Designing a minibinder against a cupin domain protein

The target is a cupin domain-containing protein from a Deltaproteobacteria bacterium, and the sequence used may represent a single domain.

Target sequence: MISTFVWAQGLKTQPRRVSKALRKKRFSREVFMAAKVVKEEERSFEPVEWGRTKNLFGPKSGGAEFLKINITEYAVGSGHRLHKHPGQEEVIFILDGEGVTLTDKGDVPVGPGSCIFVPAGEDHATFNVLKDKPLKALIIKSPPDEAK

Starting binder, 93 residues: MSDYKTVRRSFELNGFKVRIQILIILKVLVFIKVKYDDPEGRSVLLGQYVIGDGKVEFKPDPEWDPSITEEDIKEIVEKALEIALKVLEEVRR

Here is the predicted structure of the unmutated complex.
């Protein structure tokens, strides 16, 4: 009698349905906010004119809304020629090797631990200055993609 | 060990004041930046030479001033390369 009455009345089902809806909504929001980790080796390099680059995070890789994060290797005898990013700031953090960065204000030698901040629209170039190893950098751009 | 030199030169041609920045890495010419003064005296990027793998290519800046003619550009960038090659010979001595 008691089990049939409680079950048949649906009172317990209504509280569970409301809890289900709240858990579903809460679960979706928690997933979007979770921190993510990627290791370099989980991403593949693709060739570019001056060496190779790989994407770690961006809008199409891990859902980063405001950042594009790459590893770039500048090949021996090569460099990323003079260019600019209208409306986009760039950070180049040197991980390994030695290079030179050319800006409107001059040329600066860079090595491991050097952090180059490039304001939006400023022309810059970075060249590998070693004969025997790549210049390796972490590249961060914000916003992540200009129209391309 | 790194061995690079940045060299700056200027010249006048066809009424344009031209400034160039030359990058030499390990006694190899790798880059030339070419700028000129517009009529208001503002420094404007004309473009760059990229040199590598036996190729020499001038890349114009896509935002260049339309008041400078293609003929003036050609003369300016040819002179810029001439100067850079002379600088390279001096560095290699």
């Amino acid at each position: 009698m008691i089990s049939t009455f409680v079950w048949a009345q649906g009172l317990k089902t209504q509280p569970r349905r409301v809890s289900k809806a709240l858990r579903k909504k809460r679960f979706s929001r928690e997933v979007f906010m979770a921190a993510k980790v990627v290791k370099e080796e989980e991403r593949s390099f693709e060739p570019v004119e001056w060496g190779r680059t790989k994407n770690l995070f961006g809008p199409k890789s891990g859902g980063a809304e405001f950042l594009k994060i790459n590893i770039t290797e500048y090949a021996v005898g090569s460099g990323h020629r003079l260019h600019k990013h209208p409306g986009q700031e760039e950070v180049i953090f040197i991980l390994d090797g030695e290079g030179v960065t050319l800006t409107d204000k001059g040329d600066v030698p860079v090595g491991p631990g050097s952090c180059i901040f490039v304001p939006a629209g400023e022309d810059h170039a970075t060249f590998n200055v070693l004969k025997d190893k790549p210049l390796k950098a972490l590249i961060i751009k914000s916003p992540p993609d200009e129209a391309k | 060990m790194s061995d690079y030199k940045t060299v700056r030169r200027s010249f006048e041609l066809n009424g344009f004041k031209v400034r160039i920045q030359i990058l030499i890495i390990l006694k190899v010419l790798v880059f030339i930046k070419v700028k000129y003064d517009d009529p208001e005296g503002r420094s404007v990027l004309l473009g760059q030479y990229v040199i590598g793998d036996g190729k020499v290519e001038f890349k114009p800046d896509p935002e260049w001033d339309p008041s400078i003619t293609e003929e003036d550009i050609k003369e300016i960038v040819e002179k810029a390369l001439e100067i850079a090659l002379k600088v390279l010979e001096e560095v290699r001595r």

The site spans target strands bearing Val100, Leu102, Asp107 and Phe127, and loops bearing Arg81, Leu82, Lys84, Val129 and Lys131. All structures and outcomes here come from computation, not experiment. Each step alters the working design, the best binder so far, and is judged against it.

1. Methionine in place of binder Leu26, with tyrosine in place of Phe31, is expected to leave binding about as it is. Loop position 26 still rests against target Lys131, and the ring at 31 still meets Leu82, Leu102 and Phe127. Both changes preserve their contacts, and neither is kept.

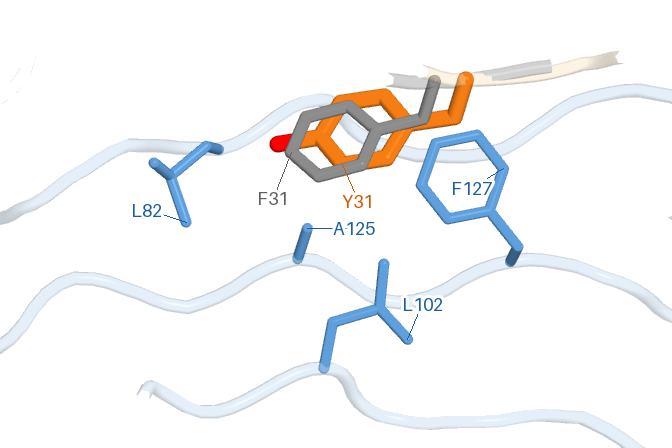
Tyrosine in place of Phe31 near Leu82, Leu102 and Phe127, with the old side chain gray, the new one orange and target residues blue. Throughout, dashed lines are the polar contacts of just the one model drawn; the discussion ignores those that don't recur across predictions.

2. Methionine in place of binder Val50 merits a look, because it is predicted to improve binding. Valine, on the fourth strand, touches only target Arg81, while methionine also reaches Phe127. The longer, flexible chain probably covers more nonpolar surface. Met50 joins the working design.

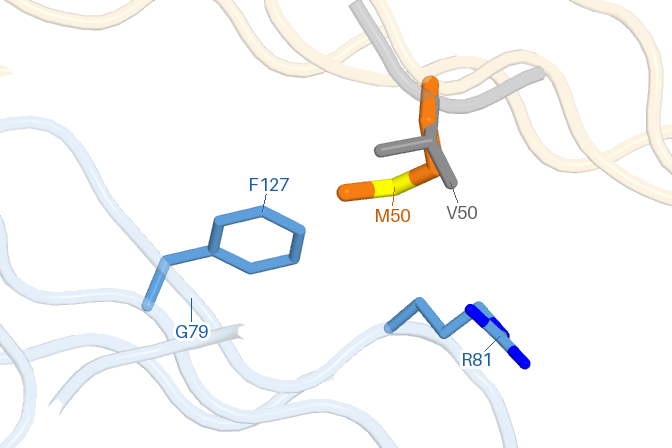
Methionine in place of Val50, with target Gly79, Arg81 and Phe127.

3. With alanine in place of binder Val30, the modelled grip on the target is looser. Valine, on the third strand, lies against target Phe127, whereas alanine makes no lasting contact. A lone methyl group seems too short to reach the ring, and Val30 stays.

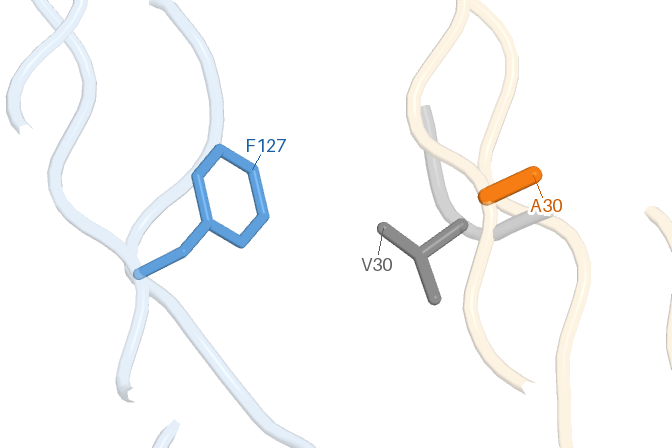
Alanine in place of Val30, with target Phe127.

4. The variant with methionine in place of binder Tyr4 and glycine in place of Glu63 is predicted to perform far worse than the working design. Tyr4, on the first strand, covers target Val100 and Val129, and Glu63, in a loop, forms a salt bridge with Lys84. The variant cannot be placed reliably on the target. Either loss could be responsible, and both changes are dropped.

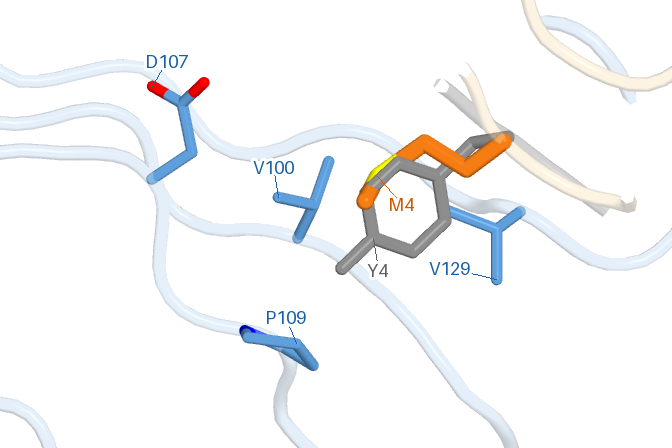
Methionine in place of Tyr4, with target Val100, Asp107, Pro109 and Val129.

5. Phenylalanine in place of binder Leu23 is predicted to be detrimental to binding. Leucine, on the second strand, sits against target Val100 and Phe127, but the ring meets Leu102 and Asp107 instead. Shape appears to matter here as well as hydrophobicity, and Leu23 remains.

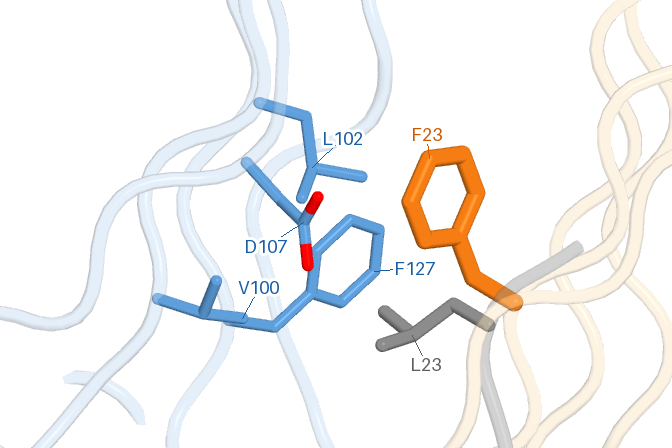
Phenylalanine in place of Leu23, with target Val100, Leu102, Asp107 and Phe127.

6. Histidine in place of binder Thr6 marks a large predicted regression from the working design. Threonine, on the first strand, nestles against target Asp107 and hydrogen bonds to it. With histidine, no dependable binding arrangement emerges, perhaps because the ring is too bulky. The change is discarded.

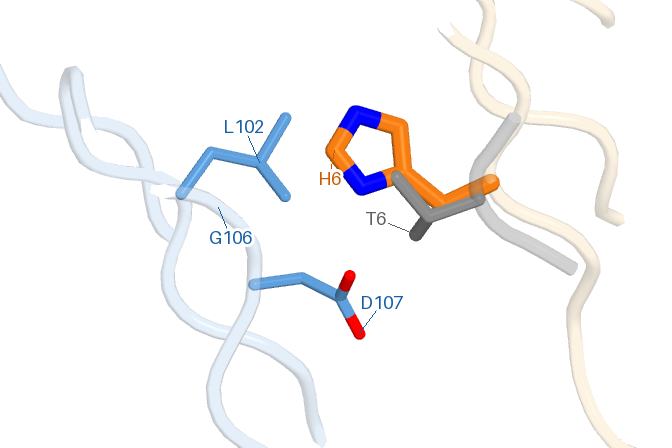
Histidine in place of Thr6, with target Leu102, Gly106 and Asp107.

7. Aspartate in place of binder Glu63 is expected to leave binding essentially unchanged. The shorter acid still forms the salt bridge with target Lys84, so this loop seems to accommodate either length. The working design keeps Glu63.

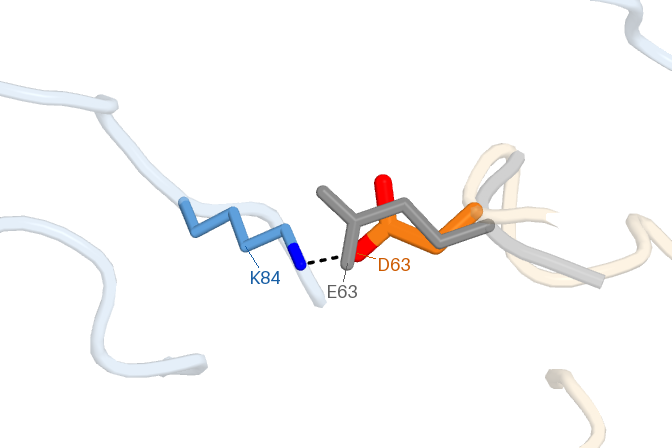
Aspartate in place of Glu63, with target Lys84 and the old binder laid onto the new pose.

8. Glutamate in place of binder Met50 merits a look, because it is predicted to impair binding. It gains a salt bridge with target Arg81 but gives up methionine's contact with Phe127. The charge pair apparently does not repay the lost nonpolar packing, so Met50 stays.

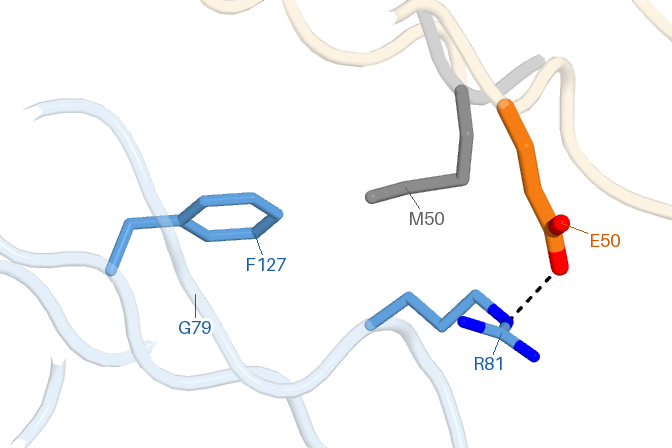
Glutamate in place of Met50, with target Gly79, Arg81 and Phe127.

9. With tryptophan in place of binder Thr6, the modelled grip is far looser. Threonine's close fit with target Asp107 gives way to a complex with no trustworthy geometry. As with histidine, the likely reason is too little room for a ring, and the change is dropped.

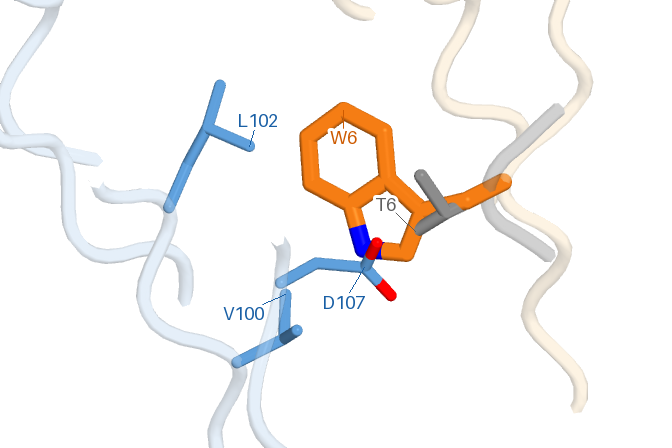
Tryptophan in place of Thr6, with target Val100, Leu102 and Asp107.

10. The variant with glutamate in place of binder Gln48 is predicted to perform worse than the working design. This fourth-strand position keeps its hydrogen bond to the backbone of target Leu82 and adds a salt bridge with Arg81, but stops packing against Leu82. Again, pairing with Arg81 seems a poor trade for nonpolar contact. Gln48 remains.

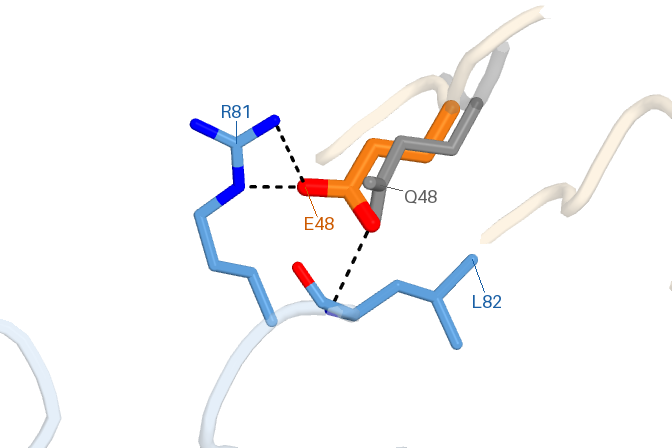
Glutamate in place of Gln48, with target Arg81 and Leu82.

11. Aspartate in place of binder Tyr4, with alanine in place of Leu23, is predicted to be highly detrimental to binding. The original pair covers target Val100, Val129 and Phe127, and the variant finds no convincing position on the target. Stripping this hydrophobic patch of its partners is a plausible cause, though the two effects cannot be separated. Neither change is kept.

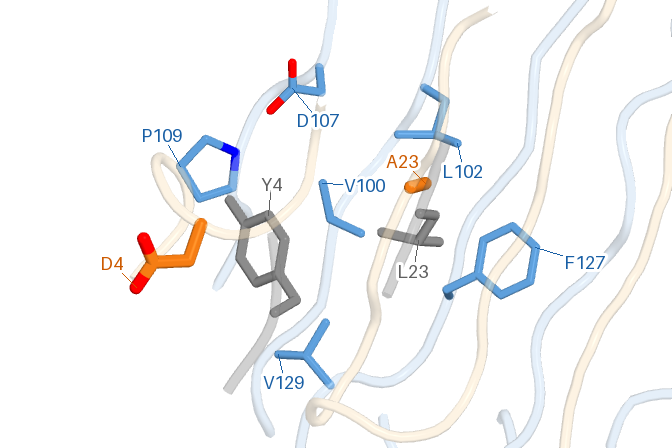
Aspartate in place of Tyr4 and alanine in place of Leu23, laid onto the earlier pose, with target Val100, Leu102, Asp107, Pro109, Phe127 and Val129.

12. Isoleucine in place of binder Thr6, with lysine in place of Gly52, marks a predicted improvement on the working design. Isoleucine packs against target Asp107 without threonine's hydrogen bond, and binder Gln21 now supplies one. Lys52, on the fourth strand, grazes target Glu49 and Ser78, where glycine had no steady contact. Binder Ile25 loses touch with Phe127. The gain belongs to the two changes jointly, and both are carried forward.

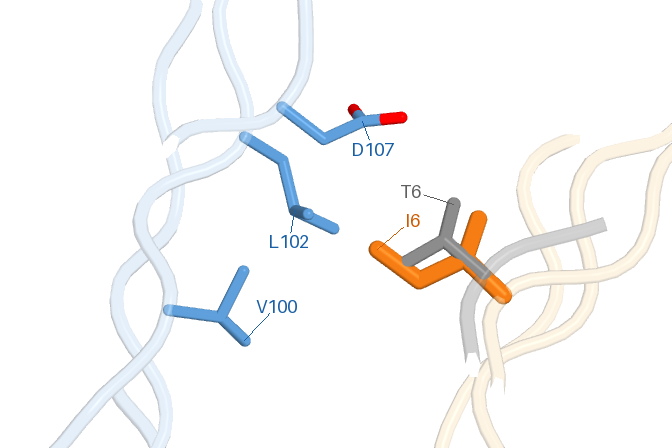
Isoleucine in place of Thr6, with target Val100, Leu102 and Asp107.

13. Isoleucine in place of binder Lys52 is expected to weaken binding. The light contacts with target Glu49 and Ser78 vanish, although binder Ile25 regains Phe127. A long, positive side chain may better suit this polar, acidic edge of the site. Lys52 stays.

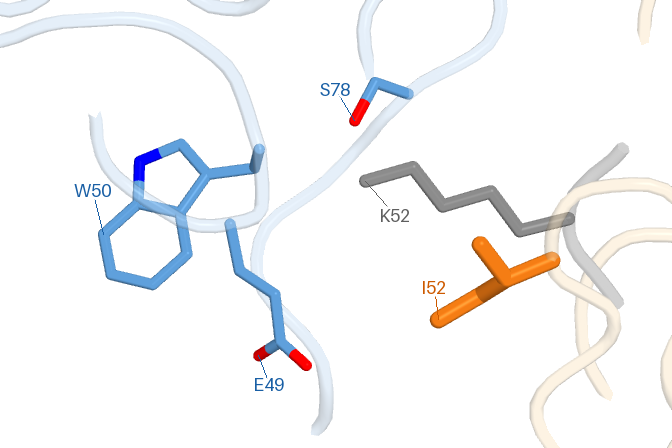
Isoleucine in place of Lys52, with target Glu49, Trp50 and Ser78.

14. Valine in place of binder Ile6 merits a look, because it is predicted to impair binding. Valine still touches target Asp107, but the binder shifts and its Gln21 loses the hydrogen bond to that residue. Isoleucine's extra carbon may help seat the strand, and Ile6 is retained.

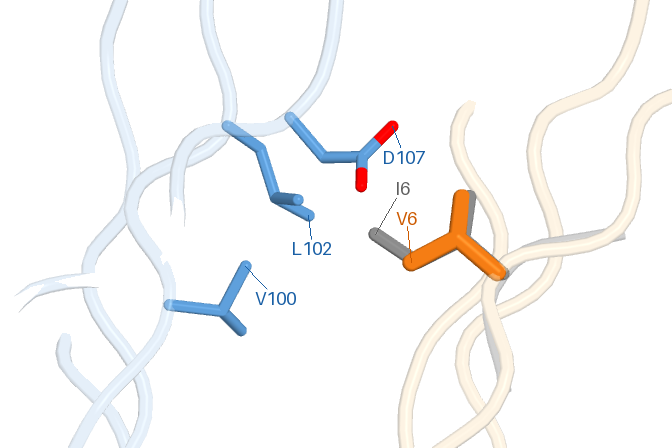
Valine in place of Ile6, with target Val100, Leu102 and Asp107.

15. With asparagine in place of binder Leu26, the modelled grip is tighter. Asparagine keeps the contact with target Lys131 and adds a hydrogen bond to the backbone of Val129, while binder Ile25 returns to Phe127. The amide probably anchors the loop in a way leucine cannot. Asn26 joins the working design.

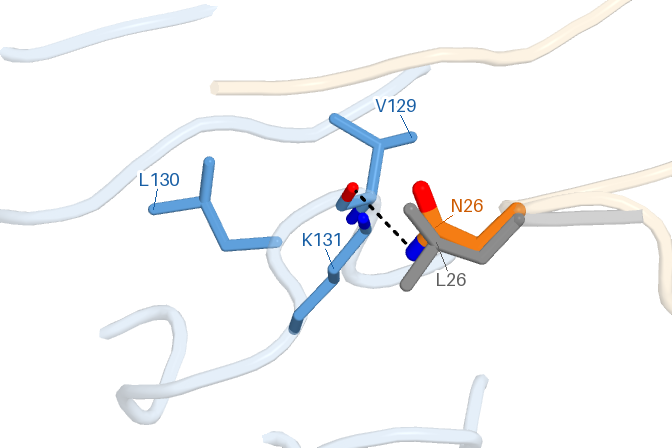
Asparagine in place of Leu26, with target Val129, Leu130 and Lys131.

16. The variant with asparagine in place of binder Leu45 is predicted to perform far worse than the working design. Leucine, on the fourth strand, presses against target Leu82, whereas asparagine only brushes Asp123. The lost hydrophobic contact is the likely cost, and a new salt bridge between binder Lys59 and target Glu49 does not offset it. Leu45 stays.

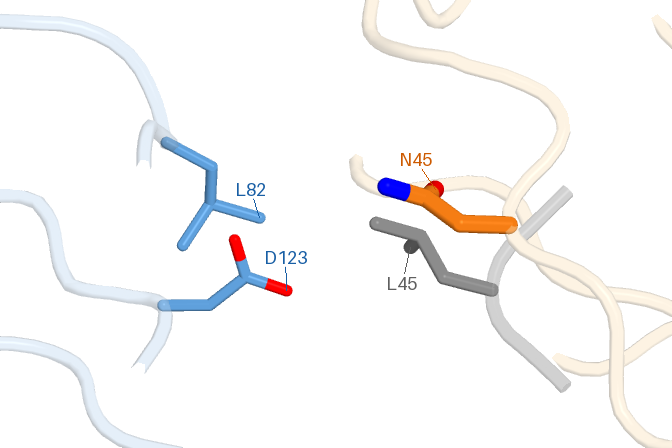
Asparagine in place of Leu45, with target Leu82 and Asp123.

The best design overall comes from step 15 and carries Ile6, Asn26, Met50 and Lys52. It is predicted to bind far better than the starting binder, with a confidently modelled interface.

Final binder: MSDYKIVRRSFELNGFKVRIQILIINKVLVFIKVKYDDPEGRSVLLGQYMIKDGKVEFKPDPEWDPSITEEDIKEIVEKALEIALKVLEEVRR

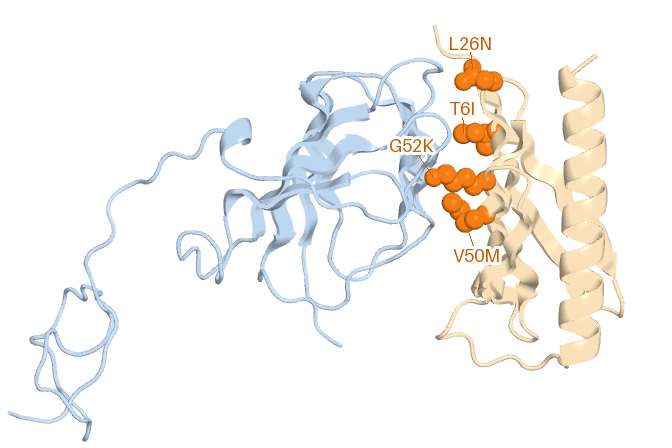
The whole final complex, with the target pale blue, the binder pale orange and side chains that differ from the start as orange spheres.

The predictions favor a binder that covers the target's exposed hydrophobic residues with well-fitted side chains. Binder Leu23, Ile25, Val30, Phe31 and Met50 surround target Phe127, Leu45 packs against Leu82, and Tyr4 covers Val100 and Val129, although Tyr4 is never tested alone. Beside target Asp107, binder position 6 does best with isoleucine, while Gln21 and Arg8 meet the acid's polar needs.

Around this core, the models favor polar groups with specific partners: binder Asn26 and Gln48 for the backbones of target Val129 and Leu82, and Lys52 for Ser78. Either acid at position 63 can pair with target Lys84. They disfavor rings at positions 6 and 23, shortening Ile6 or Val30, isoleucine at 52, asparagine at 45, and acids at 48 or 50 that exchange packing for a salt bridge with target Arg81.